User: The target is an anti-sigma factor antagonist from Actinomycetes.

Target sequence: MDFTVTTAIEAGRFSLHVAGELDLAARDELVAEGQRALTDPACTELVLDMADVTFIDSSGVGGLVALRTEAIQRDQQVTIVNPSGRVQRLLELTGLESVFLG

Starting antibody Fv, numbered sequentially along each chain: VH: EVQLLESGGGLVQPGGSLRLSCAASGITSSSSALLYWVRQAPGKGLEWIGSIIGSSGSTTYYADSAKGRFTISRDNSKNTLYLQMNSLRAEDTAVYYCARLYKRRMKQFSLWGQGTLVTVSS VL: DIQMTQSPSSLSASVGDRVTITCQASESDEFDDFAWYQQKPGKAPKLLIYRASTLQSGVPSRFSGSGSGTDFTLTISSLQPEDFATYYCQQLSFLLNELLTFGGGTKVEIK

Modelled complex:
């Protein structure tokens, strides 16, 4: 399945629907779209909807961490909602559940 | 066929500067790859110097031995990776390789250039 | 910084021998994104194994990789004349802030 990121905006909530395989080849698109949201003056929170993520590796998690790091610098929040089974297991294994799932 | 070719090596005195280039051919897009430099001093092992990821702003990472003296950059219109080396020392004498890592799904593609020799000597 | 301890630093072996090379990382990011490379004199390194145990296309099946966490092994089940080379392990980690780290190398020489 091809990797895609689509953005939905409701007031200050920027929601990115992330689908497909989040690997090294896809990392740039995720980070770029997340950065665009975080730098928008209307953005008060960034939400990553990962229900349709079918694969993720260390470079993909690196992209998530990079976005969180940038959000912290801007005093903003990044959260993940609807993690797929693969994403959920990965967050558990890496100790990042409390970081992203609140 | 995809190939990487380093150039710009040569003899330079301590304290000098040198810019290495790594030209890629046969690649239609390099924006989603990890590009990096590795050096190998004569008779020694491989030492990662630094990497660049990303198409526009480019995230860079550097080994401690390179921080503050070396700068990695890229020109996507030319499919070329650069290593700017300043304040060179004798211990920087090495063959410098550029390398490209592309990962898609469960597969990984790794490509290395042939290397270019940098000699730092009086 | 991540330290990669590769053992042995050199070994002598005969054609047909089973060869085992180990690599230990000082830290793990739990992804086991480890690679093994072969390098012959005057040549660039060649990727053999990635993700700890996945054989790169075109690499003979006598090469295998295993391990997890901080301890990884490269095995050559029956050494061939073309396998006399230096071997390097490498860890790739976006989570440990050291993207790539190589082991010190293992030189495999003819006995």
């Amino acid at each position: 399945m091809d990797f895609t990121v689509t953005t939905a905006i409701e007031a200050g909530r920027f929601s990115l629907h992330v689908a497909g395989e989040l690997d090294l080849a896809a990392r740039d698109e995720l980070v770029a779209e997340g950065q665009r949201a975080l730098t928008d003056p209307a953005c008060t929170e960034l939400v990553l909807d990962m229900a349709d993520v079918t694969f993720i590796d260390s470079s993909g998690v690196g992209g998530l961490v990079a976005l969180r790091t940038e959000a912290i610098q801007r005093d903003q929040q990044v959260t993940i909602v609807n993690p797929s089974g693969r994403v959920q297991r990965l967050l558990e294994l890496t100790g990042l559940e409390s970081v992203f799932l609140g | 066929e995809v190939q990487l070719l380093e150039s710009g090596g040569g003899l330079v005195q301590p304290g000098g500067s040198l810019r290495l280039s790594c030209a890629a051919s046969g690649i239609t897009s390099s924006s989603s790859a990890l590009l990096y430099w590795v050096r190998q001093a004569p008779g020694k092992g491989l030492e990662w110097i630094g990497s660049i990821i990303g198409s526009s702003g480019s995230t860079t990472y550097y080994a401690d031995s390179a921080k503050g003296r070396f700068t990695i950059s890229r020109d996507n219109s030319k499919n070329t990776l650069y290593l700017q080396m300043n304040s060179l020392r004798a211990e920087d004498t090495a063959v410098y390789y550029c390398a490209r890592l592309y990962k898609r799904r469960m597969k990984q593609f790794s490509l290395w250039g042939q290397g270019t020799l940098v000699t730092v000597s009086s | 910084d991540i330290q990669m301890t590769q053992s042995p630093s050199s070994l002598s072996a005969s054609v047909g021998d089973r060869v085992t090379i180990t690599c230990q990382a000082s830290e793990s990011d739990e992804f086991d994104d480890f690679a093994w490379y072969q390098q012959k004199p005057g040549k660039a390194p060649k990727l053999l194994i990635y993700r700890a145990s996945t054989l790169q296309s075109g690499v003979p099946s006598r090469f295998s990789g295993s391990g997890s966490g901080t301890d990884f092994t490269l095995t050559i089940s029956s050494l061939q004349p073309e396998d006399f080379a230096t071997y390097y392990c490498q860890q790739l980690s976006f989570l440990l802030n050291e993207l790539l780290t190589f082991g010190g190398g293992t030189k495999v020489e003819i006995k």

Advisor: All structures and binding effects here are model predictions, so experiments could show something different.

User: Is H:/L: numbering aside, L:F31Y in CDR-L1 a substitution I'd regret ordering?

Advisor: Probably; predicted binding gets much worse. L:F31 lies against the target's D57, S58, V61, L90 and T94, while the tyrosine candidate cannot be docked reliably. The added hydroxyl may be hard to accommodate beside the nonpolar V61 and L90.

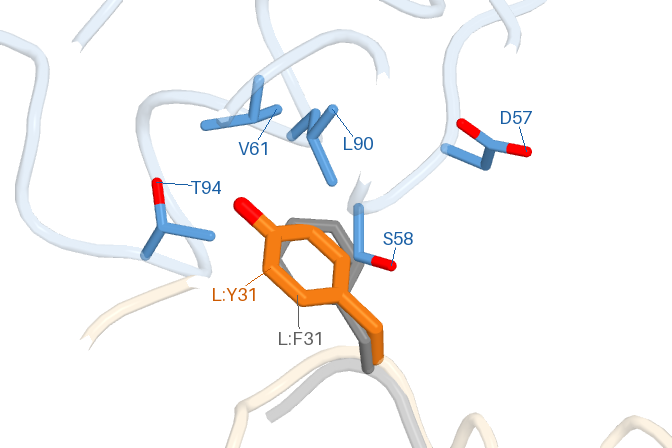
L:F31Y overlaid on the baseline pose near D57, S58, V61, L90 and T94, with the old side chain gray, the new one orange and target residues blue. These views use one predicted model apiece and draw its polar contacts as dashes; the text counts only contacts that most of the models share.

User: Does H:S32R together with L:F31I reduce binding?

Advisor: Yes, the prediction drops sharply. H:S32 in CDR-H1 touches the target's A25 and hydrogen bonds to its backbone, and the candidate has no dependable pose. Arginine could crowd that spot, or isoleucine could cover less surface than the L:F31 ring; the two effects can't be separated.

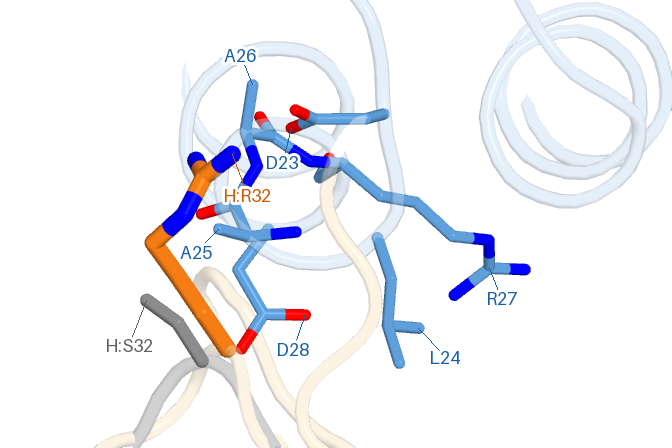
H:S32R overlaid on the baseline pose beside target residues D23 through D28.

User: Is binding gained or reduced with L:F94L?

Advisor: Reduced, the model predicts. L:F94 in CDR-L3 rests on the target's L24, S58 and S59. With leucine the binding mode is uncertain, which suggests that this surface needs the broad ring as well as hydrophobicity.

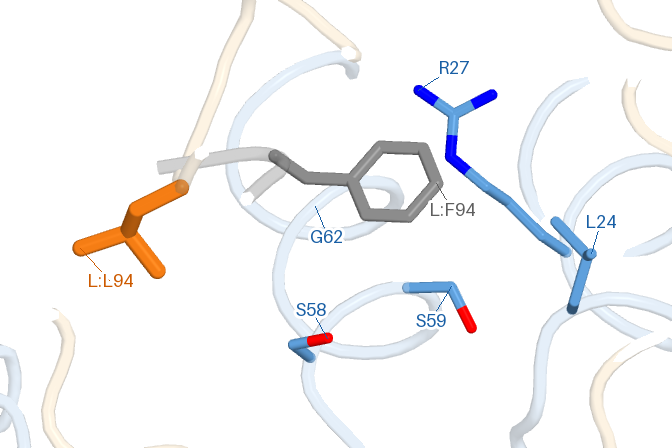
L:F94L overlaid on the baseline pose near L24, R27, S58, S59 and G62.

User: Would I regret ordering H:Q108M with L:F31L?

Advisor: Probably; computed binding gets worse. H:Q108 in CDR-H3 has no consistent target contact, so losing the L:F31 ring is the likelier cause. That remains an inference, since both change together and no trustworthy pose emerges.

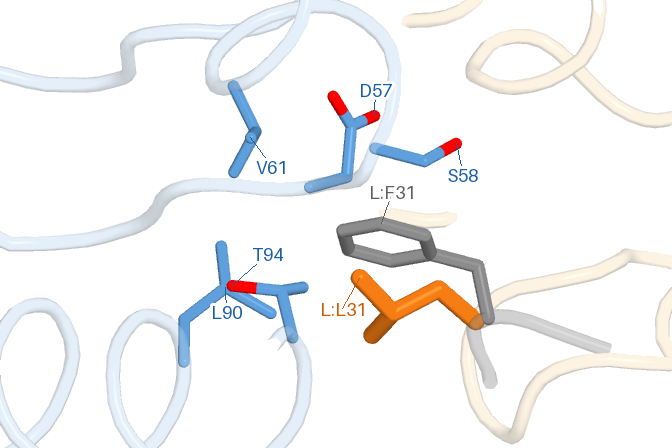
L:F31L beside D57, S58, V61, L90 and T94.

User: Does H:S32G plus H:K103S reduce binding?

Advisor: No, it greatly increases predicted binding, and this candidate becomes the baseline. H:G32 trades the serine's contacts with A25 for a backbone hydrogen bond to the target's D28. In CDR-H3, H:S103 keeps both the lysine's contact with L24 and its backbone-to-backbone bond with A25.

Elsewhere, L:F94 gains a backbone hydrogen bond to S58, H:R105 switches its salt bridge from E21 to D2, and L:F31 loses T94. Smaller residues may let the loops settle better, though neither substitution can be credited alone.

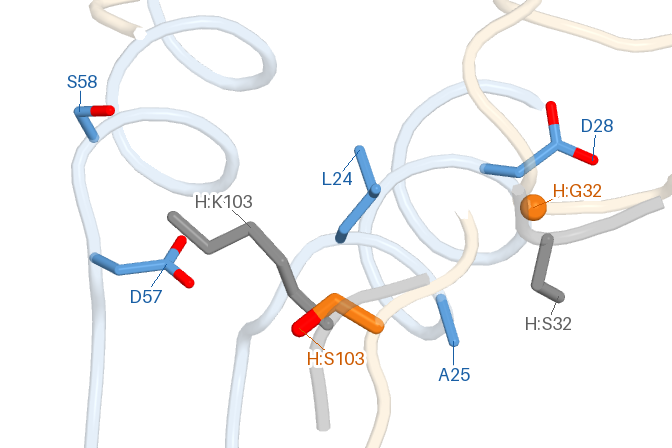
H:K103S and H:S32G with L24, A25, D28, D57 and S58.

User: Is binding gained or reduced with H:R105E?

Advisor: Reduced, by a large predicted margin. H:R105 forms a salt bridge with D2 and a backbone hydrogen bond to D23. Glutamate leaves the pose unresolved, plausibly because a negative charge is repelled by the target's D2, E21 and D23.

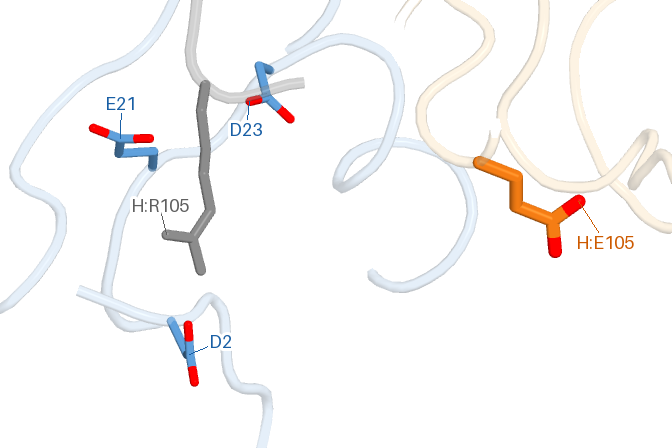
H:R105E overlaid on the baseline pose near D2, E21 and D23.

User: Is H:S55G with L:F31L an order I'd regret?

Advisor: Probably; binding is expected to weaken. At H:55 in CDR-H2, glycine keeps the backbone hydrogen bond to D28 but loses the serine's side-chain bond. L:L31 still touches S58 and L90, gives up D57, and adds T94 and a backbone bond to S58. Either substitution could be responsible, although both candidates containing L:F31L fall behind.

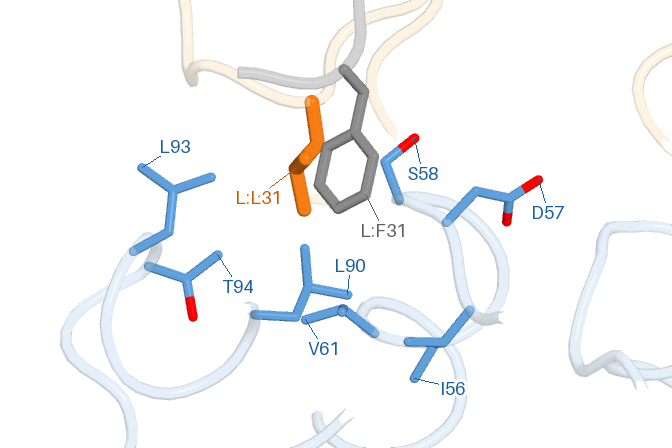
L:F31L among I56, D57, S58, V61, L90, L93 and T94.

User: Does H:G57A reduce binding?

Advisor: No, predicted binding holds about level, and the baseline keeps its glycine. This CDR-H2 position only grazes the target's Q35 with either residue, so the methyl group seems to have little to do.

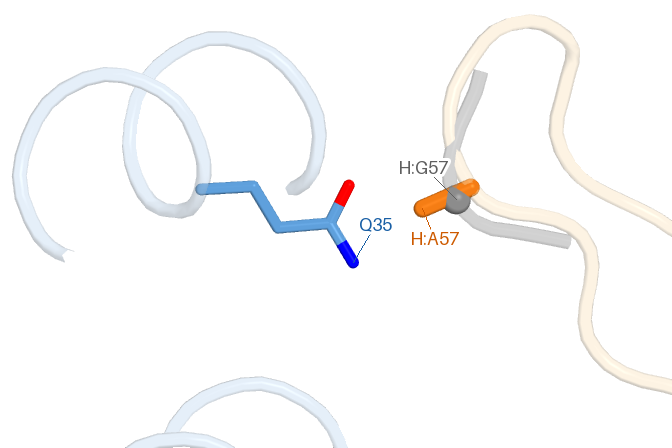
H:G57A near Q35.

User: Is binding gained or reduced with L:E98N?

Advisor: Gained, in the prediction, and the substitution joins the baseline. Neither residue at this CDR-L3 position contacts the target steadily, so the effect looks indirect. H:I53 now reaches L24, while H:R104 adds contact with D23 and a hydrogen bond to the E21 backbone. H:R105 loses its D2 salt bridge, and H:M106 leaves F55. Removing a negative charge may help against an acidic target surface, but the contacts don't establish that.

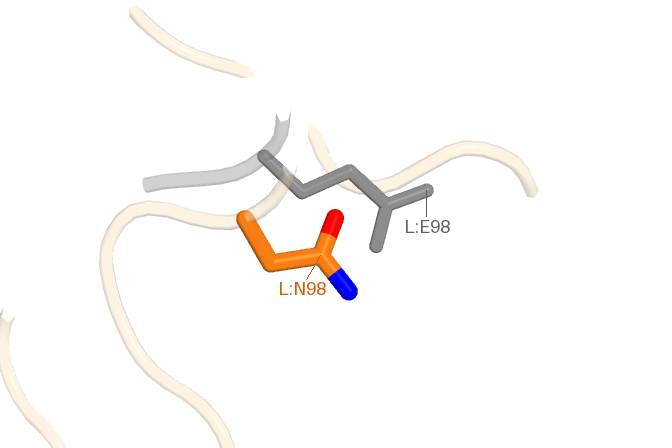
L:E98N, with no target residue close enough to draw.

User: Would I regret ordering L:L92M with L:S93L?

Advisor: Probably; modelled binding gets far worse. Both original CDR-L3 residues only brush S58, and the candidate has no reliable placement. Such light contacts don't explain the loss; perhaps the pair disturbs the loop that presents L:F94 and L:L95.

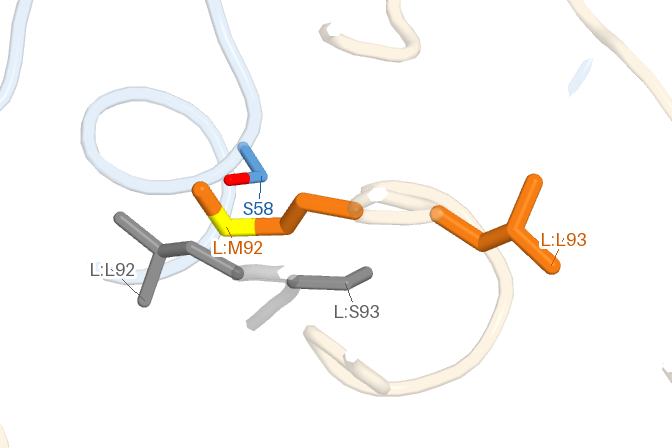
L:L92M and L:S93L near S58.

User: Does H:R104M reduce binding?

Advisor: Yes, the computed loss is large. H:R104 in CDR-H3 lies against D23 and A25, forms a salt bridge with D23 and hydrogen bonds to the E21 backbone. Methionine offers neither the charge nor the hydrogen bond donors, which likely explains why no convincing pose is found.

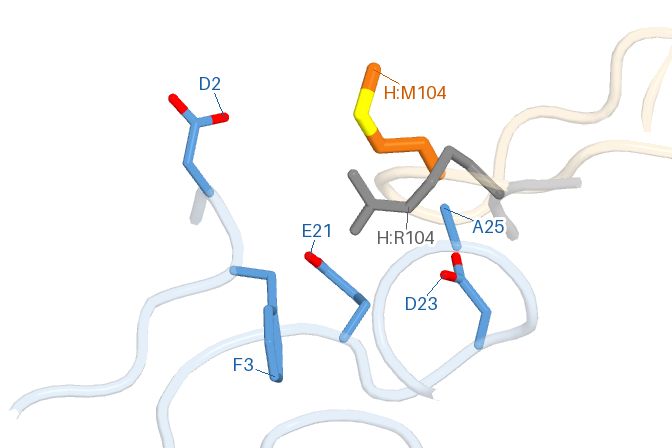
H:R104M near D2, F3, E21, D23 and A25.

User: Is binding gained or reduced with H:L101Y plus H:R104K?

Advisor: Greatly reduced, according to the model. H:Y101 touches L24 just as leucine does, but H:K104 keeps only A25, losing D23 and E21. H:R105 also shifts from E21 to D2 and H:S103 loses L24, while H:M106 picks up F55 and L:L95 picks up T94. Positive charge alone may not replace arginine's branched, hydrogen-bonding tip, although the tyrosine could share the blame.

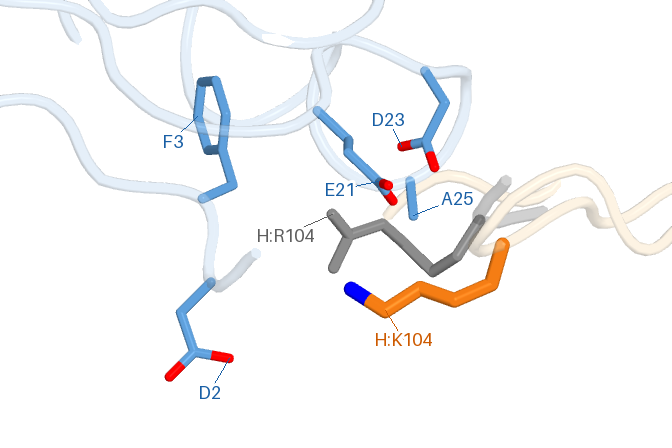
H:R104K near D2, F3, E21, D23 and A25.

User: Is L:D33Y something I'd regret ordering?

Advisor: Probably; predicted binding gets much worse. L:D33 in CDR-L1 sits near the target's like-charged D57, and tyrosine replaces that pairing with a hydrogen bond and close contact. L:F31 also gains R86, while H:I53 loses L24. These mostly favorable-looking changes don't account for the outcome.

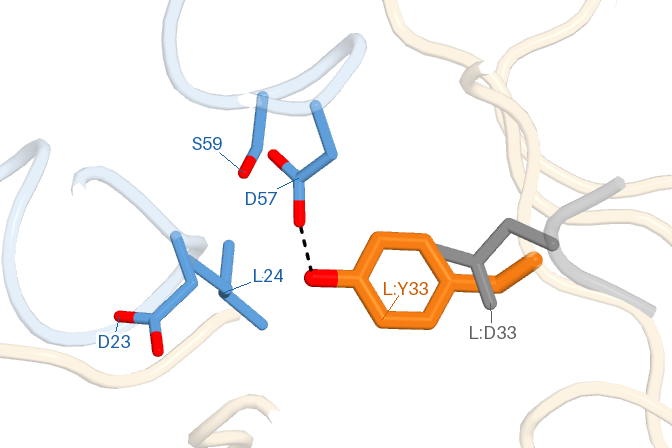
L:D33Y near D23, L24, D57 and S59.

User: Does H:I53M with L:L95R reduce binding?

Advisor: Yes, the model expects a steep drop. H:M53 in CDR-H2 keeps the isoleucine's contacts with L24 and R27. L:R95 abandons the leucine's S58 and V61 to lie against T94 and hydrogen bond to its backbone. H:R104 loses its hold on E21 and D23, and new contacts from H:R105 to D2, H:M106 to F55 and L:F31 to V61 evidently don't compensate. A charge beside nonpolar V61 may shift the fit, but neither substitution is tested alone.

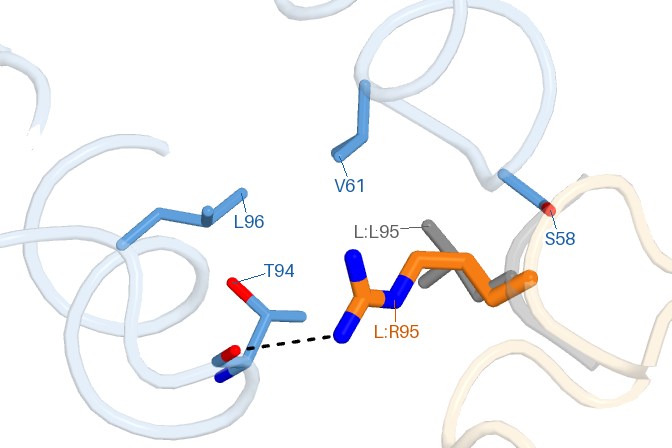
L:L95R near S58, V61, T94 and L96.

User: Is binding gained or reduced with H:S31W?

Advisor: Reduced, and heavily so in the prediction. H:S31 in CDR-H1 hydrogen bonds to D28, whereas the tryptophan candidate cannot be positioned with confidence. The bulky ring probably disrupts that bond and crowds the loop.

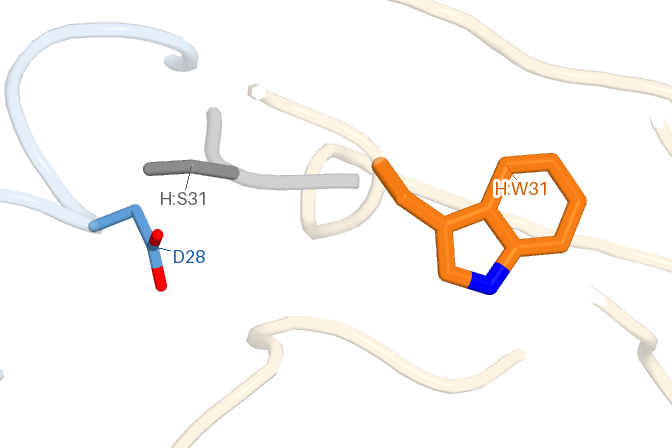
H:S31W overlaid on the baseline pose near D28.

User: Which design is best overall?

Advisor: The baseline carrying H:S32G, H:K103S and L:E98N. Its predicted binding is far better than the start's, with moderate confidence in the modelled interface.

Final sequence: VH: EVQLLESGGGLVQPGGSLRLSCAASGITSSSGALLYWVRQAPGKGLEWIGSIIGSSGSTTYYADSAKGRFTISRDNSKNTLYLQMNSLRAEDTAVYYCARLYSRRMKQFSLWGQGTLVTVSS VL: DIQMTQSPSSLSASVGDRVTITCQASESDEFDDFAWYQQKPGKAPKLLIYRASTLQSGVPSRFSGSGSGTDFTLTISSLQPEDFATYYCQQLSFLLNNLLTFGGGTKVEIK

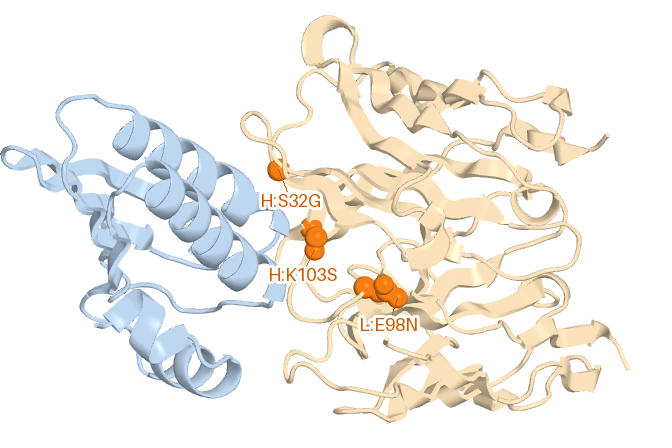
The whole final complex, with the target pale blue, the binder pale orange and side chains that differ from the start as orange spheres.

User: What does this target want from a binder?

Advisor: The predictions favor arginines at H:104 and H:105 facing the target's acidic E21 and D23. They favor small residues near A25 and D28: serines at H:31 and H:55, and the H:G32 and H:S103 pair, which binds through backbone hydrogen bonds.

The target's L24 is covered by nonpolar H:L34, H:I53, H:L101 and L:F94. Around S58, V61 and L90, the predictions favor phenylalanines at L:31 and L:94 and leucine at L:95. L:R51 pairs with D57, and neutral asparagine does better than glutamate at L:98.

They argue against removing either CDR-H3 arginine, replacing either phenylalanine, or adding bulk at H:31 or L:33, even where a larger residue makes new contacts.